Q: The target is a partial protein sequence from Malacalcyonacea, possibly a single domain: MSKGSVIAVMHSVDVLNFTEIFLRLQGPLRSSGTGRVEVFYNGHWGTICDDSWDLNDARVACRQLGYLNAVRALQGGFVPDGSGRIWLDDVACNGNEQRLSTCLHNPWGNHDCRHSEDAGVECLGGNY

The starting minibinder is: VKEKEFPKILKEFEKEGGPYLRINFEKKDLPKIIEILKKRGYKLLLAYSDEEDEIYFLQKVLESGEKIIVIVEFLKEEVQ

Backbone model:
Amino acid sequence: MSKGSVIAVMHSVDVLNFTEIFLRLQGPLRSSGTGRVEVFYNGHWGTICDDSWDLNDARVACRQLGYLNAVRALQGGFVPDGSGRIWLDDVACNGNEQRLSTCLHNPWGNHDCRHSEDAGVECLGGNY
Amino acid sequence: VKEKEFPKILKEFEKEGGPYLRINFEKKDLPKIIEILKKRGYKLLLAYSDEEDEIYFLQKVLESGEKIIVIVEFLKEEVQ
């Protein structure tokens, strides 16, 4: 029997490509707003490499997930390792962006990282 | 939050335009939340499922041209 949480996250956006706003958290604390960030791109979930991953990046990710703010950016080793694709590397947000994909970053899928370097966030606020 | 309150919250979000809003519902309410969205003009763009999540992506385009995206997530947990 499946158990779990139901969460609705609402965005007011002007984007035409809805896949650029799809993030999720993974890990044992994901329902509390802490975990490895995964991004949905080209039909697949993938991870973000922790190279240059900082609080500005976490703020954008947390806002995109529907939280008010980010408490911290988490480096590899502080979130469970992912698997499969690594989509983003060297993400360089200013902190004001609506979504991670509009921040500067290496081309999708272009990285020399391992899943031991998967990035995460600790988010806060905004829950109804 | 009770599912019966969702229509009002949704209407207010559409009127104010964000920024973002995250709402927790009871596990049993997933079908009701989807039904409420569809009745209010949201179109299902994608339904995704794996071992960890069921995720539904719905969109409504307002008269202003603004888009509201609602991501409804069912986060699966181990049963004790």

A: Every structure and outcome here is a computed prediction, with nothing measured in a lab.

Q: In what direction, if any, would Arg22 to His with Asp53 to Ala move predicted binding?

A: Sharply downward, with no reliable pose. In the parent, the best design so far, Arg22 hydrogen-bonds to target Tyr67 and the Leu65 backbone, while Asp53 forms salt bridges with target Arg24 and Arg30. Histidine is shorter and alanine uncharged, so either replacement could be responsible.

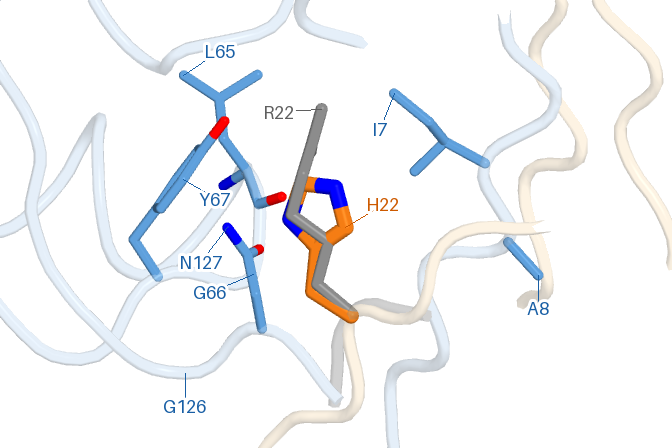
Arg22 to His, overlaid on the parent's pose near target Leu65 and Tyr67, with old side chains gray, new ones orange and target residues blue. Throughout, dashed lines are the polar contacts of just the one model drawn; the text counts only contacts that most of the models share.

Q: Do Glu26 to Asp and Asp50 to Arg reduce the binder's predicted affinity?

A: Yes, and the pose becomes uncertain. Glu26 only grazes target Val6, but Asp50 pairs with target Arg24. Arginine there would plausibly turn attraction into repulsion.

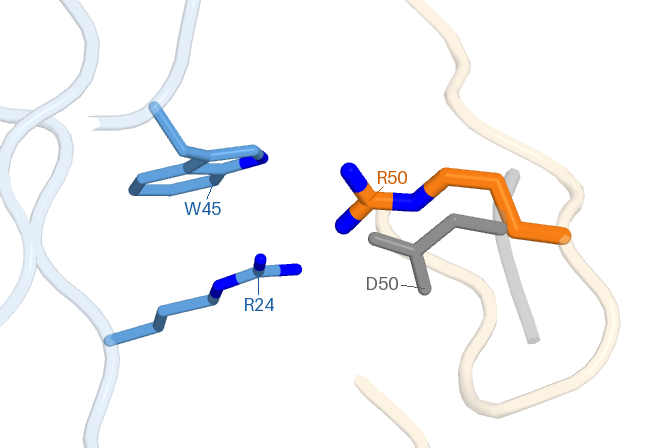
Asp50 to Arg, overlaid on the parent's pose near target Arg24 and Trp45.

Q: What happens to binding when the binder carries Ile69 to Phe and Ile71 to Leu?

A: It is predicted to improve greatly, making this the new parent. Ile69 rests on target Ile21, whereas Phe69 reaches His11, Val15, Phe18, Ile21 and Phe22. Leu71 keeps the contact with target Phe22 and adds Trp45. The strand pairing also slides: position 69 trades its backbone partner from target His11 to Val9, and position 71 from Val9 to Ile7. Together they seem to fill this hydrophobic surface better.

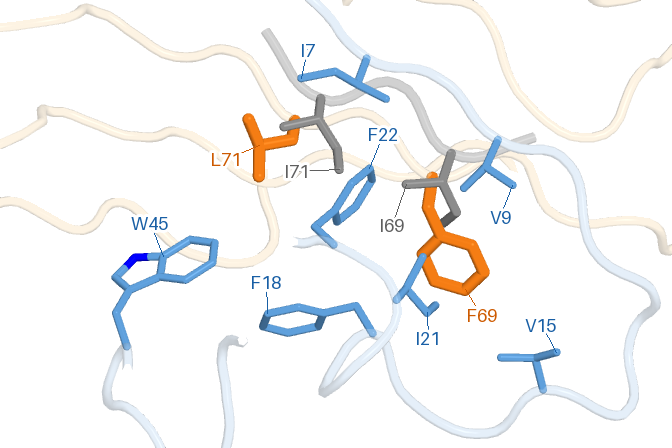
Ile69 to Phe and Ile71 to Leu beside target Phe18, Ile21, Phe22 and Trp45.

Q: If Phe13 to His and Leu45 to Met were the only differences from the parent, would binding remain the same?

A: No, it is expected to decrease steeply. Phe13, on the binder's first helix, covers target Ala8, Val9 and Met10, while the smaller, more polar histidine touches only Val9. Met45 meets target Phe18 just as leucine does, so position 13 is the likelier cause.

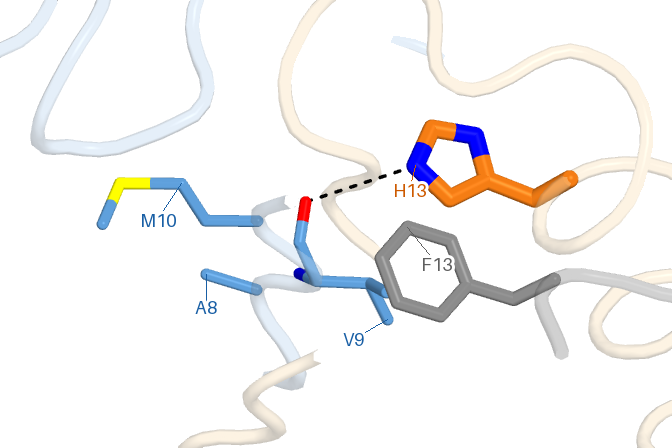
Phe13 to His beside target Ala8, Val9 and Met10.

Q: Will Phe57 to His and Glu78 to Pro let the binder engage the target more strongly?

A: No, less strongly in the model. Phe57 nestles among target Phe18, Phe22 and Phe40, and histidine loses Phe22, suggesting that this aromatic cluster prefers a nonpolar ring. Position 78 makes no lasting contact either way.

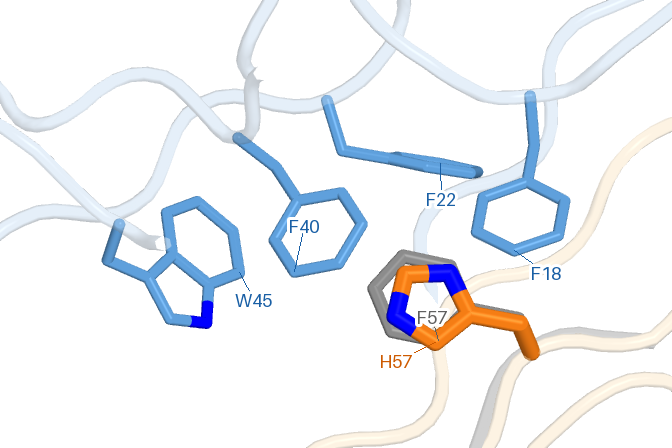
Phe57 to His beside target Phe18, Phe22, Phe40 and Trp45.

Q: Which way would Pro19 to Met, Ile23 to Gln and Phe69 to Val move binding?

A: Far downward in the prediction, leaving no dependable pose. Valine is probably too small for the surface Phe69 covers, and glutamine puts a polar group where Ile23 meets target Tyr128. Pro19 hardly contacts the target but may shape its own loop. These effects cannot be separated.

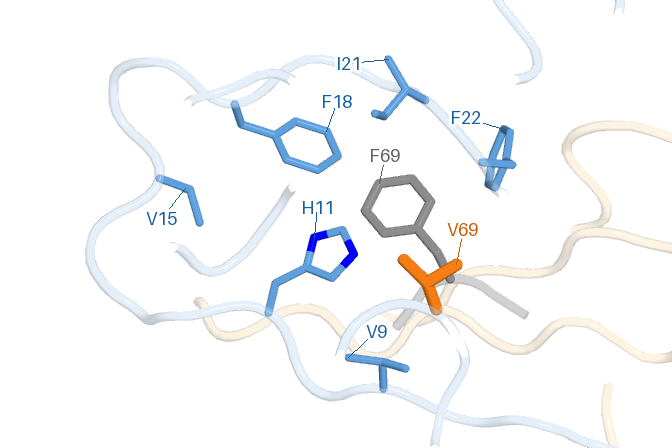
Phe69 to Val near target Val15, Phe18, Ile21 and Phe22.

Q: Do Glu52 to Tyr and Ile68 to Val reduce affinity?

A: No, predicted affinity stays about as it is, and the parent stands. Tyr52 keeps the loop's contact with target Gln26 and its backbone hydrogen bond to Arg30. Val68, like isoleucine, leans on target Met10.

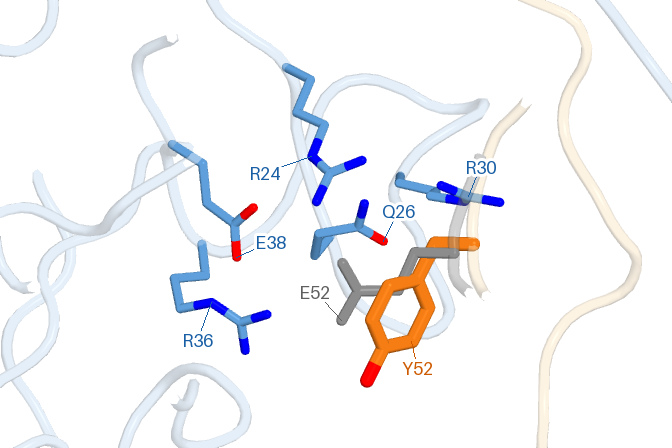
Glu52 to Tyr near target Arg24, Gln26 and Arg30.

Q: What happens with Arg22 to Ala and Val70 to Ile?

A: Modelled binding deteriorates badly, with no credible pose. Alanine cannot reproduce arginine's hydrogen bonds or its packing against target Ile7, Gly66 and Tyr67. Enlarging Val70, which sits on target Ala8, could also contribute.

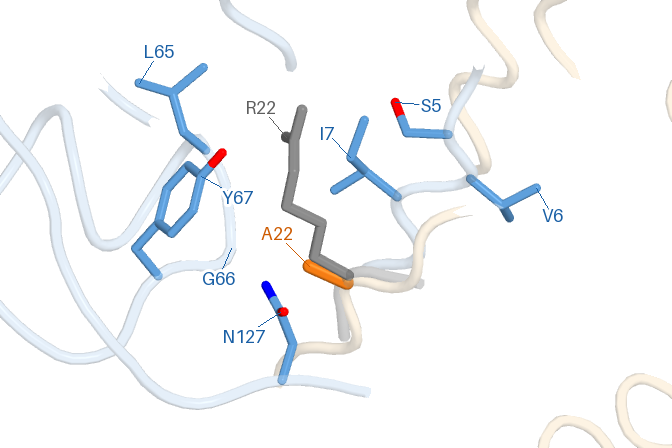
Arg22 to Ala, overlaid on the parent's pose near target Ile7, Leu65 and Tyr67.

Q: With Lys27 to Ile, Lys67 to Pro and Phe69 to His, would binding remain the same?

A: No, it is predicted to fall a long way, and the pose is unresolved. Lys67 pairs with the backbone of target His11, which proline, lacking an amide hydrogen, may disrupt. His69 brings polarity to a hydrophobic patch, and Ile27 alters a contact with target Ser2 and Lys3. Any of them could matter.

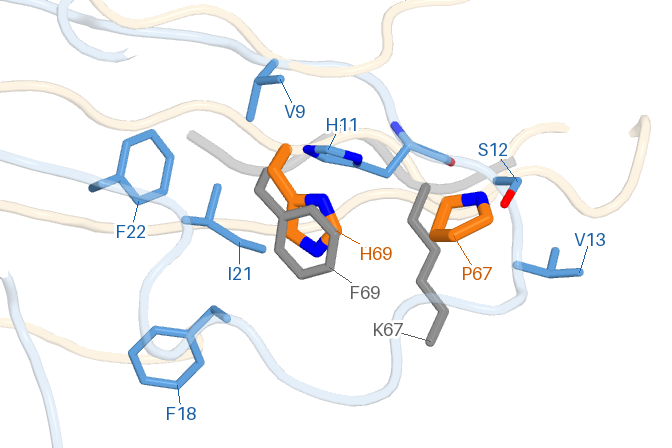
Phe69 to His and Lys67 to Pro, overlaid on the parent's pose near target His11, Phe18 and Phe22.

Q: Will Glu52 to Tyr and Leu75 to Phe strengthen engagement?

A: Yes, the model has it binding more strongly, and both replacements carry forward. Phe75 retains leucine's contacts with target Lys3 and Arg30 and adds Gly4 and Ser31. Tyr52 stays on target Gln26 but loses the backbone bond to Arg30. Since the earlier trial with Tyr52 came out level, the broader ring at 75 is the likelier contributor, though it is not tested alone.

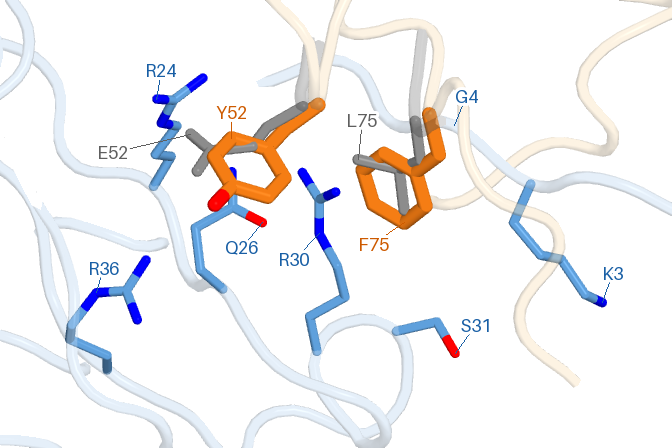
Leu75 to Phe and Glu52 to Tyr near target Lys3, Gly4, Gln26, Arg30 and Ser31.

Q: In what direction would Tyr20 to Arg, Arg22 to Ala and Glu78 to Lys move predicted binding?

A: Steeply downward, without a trustworthy pose. Arg22's hydrogen bonds go again. Tyr20 lies against target Val9, Arg63, Gln64 and Gln98, where an arginine might be repelled by Arg63. Glu78 only skims the start of the target chain.

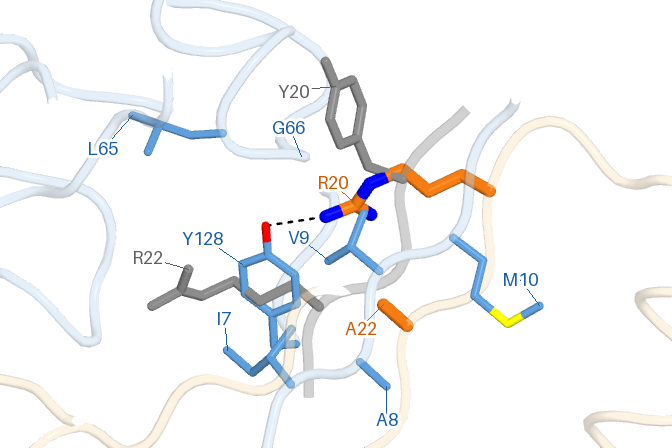
Tyr20 to Arg and Arg22 to Ala near target Ile7, Val9 and Leu65.

Q: Do Phe25 to Tyr and Lys27 to Pro reduce predicted affinity?

A: Yes, they reduce it. Tyr25 extends its packing from target Val6 to Gly4 and Ser5, but Pro27 loses lysine's backbone hydrogen bond with target Ser2. Binder Leu30 and Phe75 also leave target Gly4. Proline is the more plausible cause.

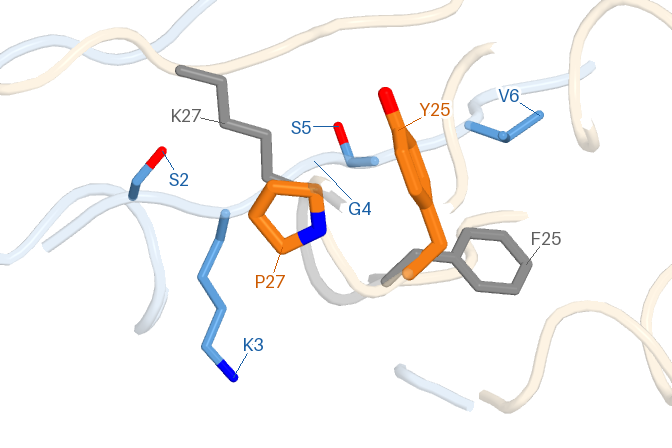
Phe25 to Tyr and Lys27 to Pro along target Ser2 to Val6.

Q: What happens when the binder carries Leu21 to Phe and Asn24 to Glu?

A: Predicted binding stays about level, so neither is kept. Phe21 preserves backbone pairing and packing with target Ala8 but loses Tyr128. Position 24 remains at the fringe, near target Ser5 and Ser31.

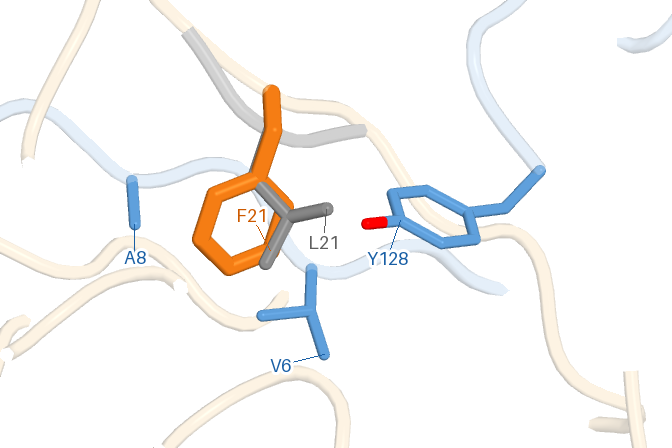
Leu21 to Phe beside target Val6, Ala8 and Tyr128.

Q: If Val1 to Ile and Ile33 to Val were the only differences, would binding hold?

A: No, it is expected to decrease. Val1 touches target Tyr128, and isoleucine does not hold that contact. Position 33 just brushes target Val6 in both forms. Binder Lys67 also loses a hydrogen bond to the target's Val15 backbone, but the contacts explain this drop only loosely.

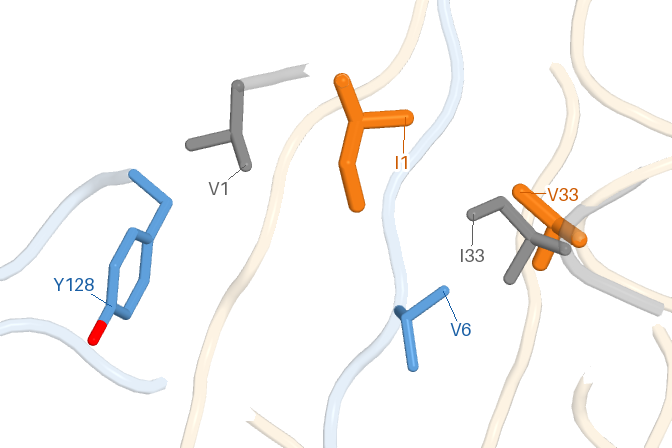
Val1 to Ile and Ile33 to Val with target Val6 and Tyr128.

Q: Will Ile23 to Pro and Phe75 to Pro let the binder engage more strongly?

A: No, far less strongly, by prediction. Pro75 loses the backbone bond with target Lys3 and the packing on Arg30 and Ser31. Pro23 still pairs with target Val6 and touches Tyr128, although proline generally strains a strand and may add to the damage.

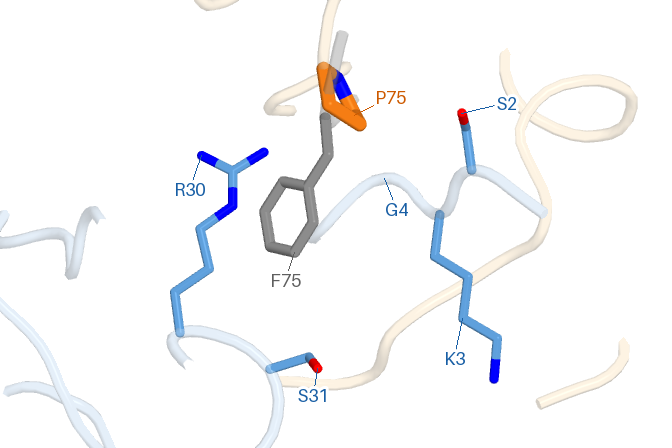
Phe75 to Pro near target Lys3, Gly4, Arg30 and Ser31.

Q: Where would Leu71 to Arg and Glu78 to Lys take binding?

A: Downward, in the model. Arg71 leaves target Phe22 and Trp45 for Ile7 and Leu65, hydrogen-bonding to the Leu65 backbone. That bond apparently fails to repay the lost hydrophobic packing. Lys78 merely grazes target Arg30.

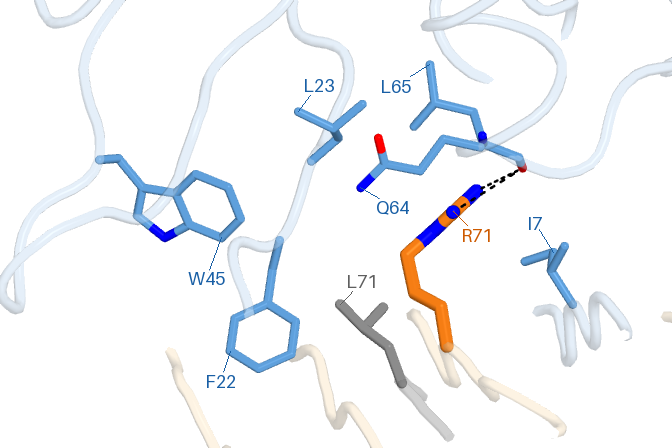
Leu71 to Arg near target Ile7, Phe22, Trp45 and Leu65.

Q: Do Arg22 to Ala and Phe57 to Tyr reduce affinity?

A: Yes, predicted affinity drops severely, and no convincing pose emerges. Tyr57 adds a hydroxyl amid the target's phenylalanines, which may be unwelcome. Still, every trial removing Arg22 ends this way, pointing to its grip around target Leu65 and Tyr67.

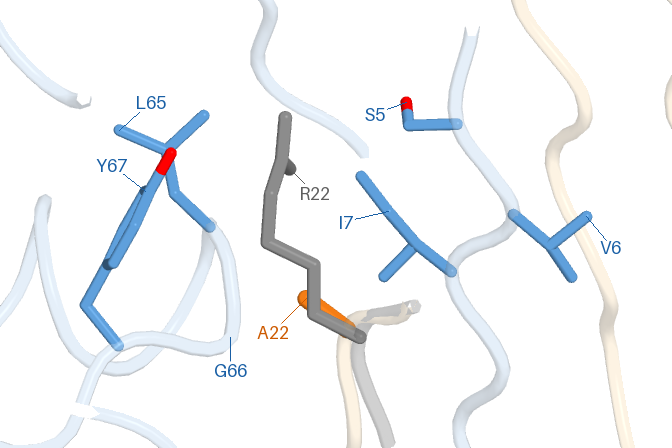
Arg22 to Ala, overlaid on the parent's pose near target Leu65, Gly66 and Tyr67.

Q: What happens with Leu62 to Tyr and Glu66 to Trp?

A: Binding is predicted to deteriorate. Both original residues rest against target Met10. Tyr62 makes no lasting contact and Trp66 shifts to target Ser12, so the bulkier rings seem to fit poorly around that methionine.

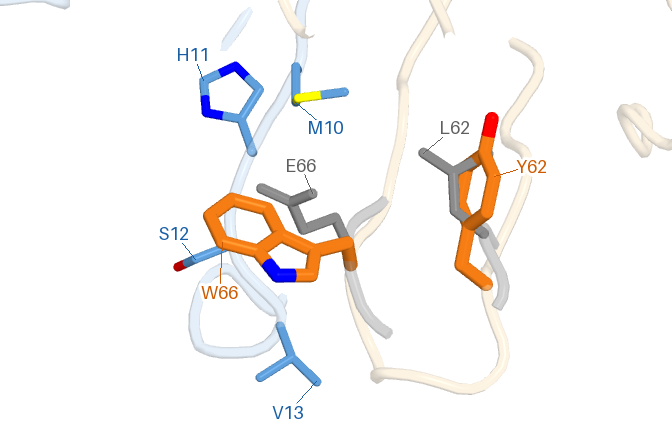
Glu66 to Trp and Leu62 to Tyr near target Met10 and Ser12.

Q: With Ile23 to Phe, Phe25 to Tyr and Leu58 to Tyr, would binding remain the same?

A: No, it is predicted to increase, and this becomes the parent. Phe23 keeps the backbone pairing with target Val6 and sets an aromatic ring against Tyr128. Tyr25 again spreads over target Gly4, Ser5 and Val6, now without Pro27. Tyr58 lightly touches target Phe18, where leucine has no stable contact. Binder Tyr20 also shifts from target Arg63 and Gln98 toward Ile7 and Ile21. No single replacement can take the credit.

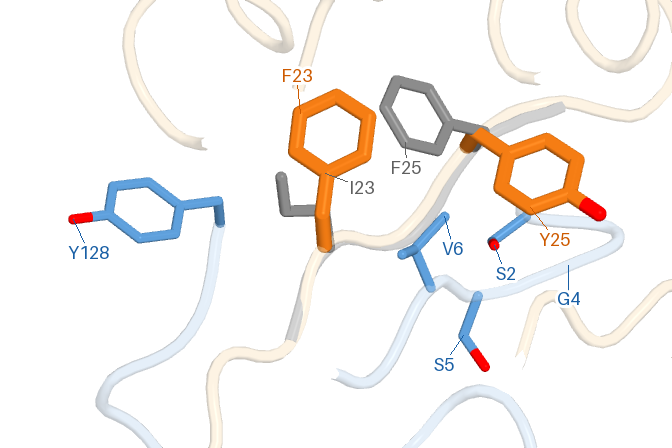
Phe25 to Tyr and Ile23 to Phe beside target Gly4, Ser5, Val6 and Tyr128.

Q: Which design is best overall?

A: That one, predicted to bind far better than the start. It carries Phe23, Tyr25, Tyr52, Tyr58, Phe69, Leu71 and Phe75: VKEKEFPKILKEFEKEGGPYLRFNYEKKDLPKIIEILKKRGYKLLLAYSDEYDEIYFYQKVLESGEKIFVLVEFFKEEVQ

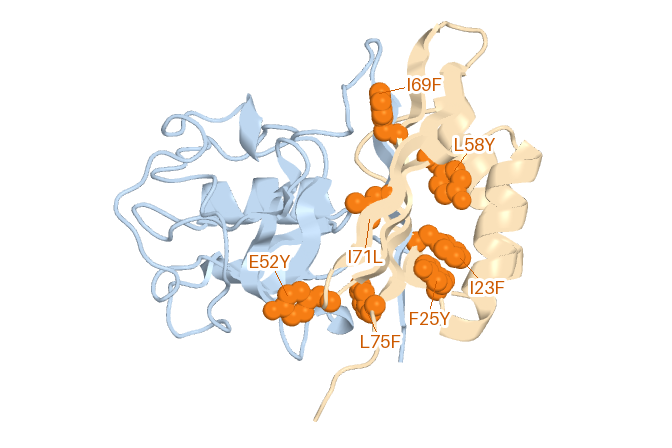
The final complex, with the target pale blue, the binder pale orange and side chains that differ from the start as orange spheres.

Q: What does this target want from a binder?

A: The predictions favor two binder strands, positions 21 to 25 and 67 to 75, pairing along either side of the target's stretch from Lys3 to His11. They favor nonpolar side chains, Phe57, Phe69 and Leu71, on the patch formed by target Phe18, Phe22, Phe40 and Trp45. Aromatic rings also suit binder positions 13, 23, 25 and 75.

Among charged residues, they favor Arg22 reaching target Leu65 and Tyr67, Asp50 facing target Arg24, and Asp53 facing both Arg24 and Arg30.

They disfavor prolines in or beside the pairing strands, polar or charged replacements on the hydrophobic patch, positive charge opposite target Arg24, and bulky rings at 62 and 66 near target Met10. Because every trial combines replacements, each single-position preference remains an inference.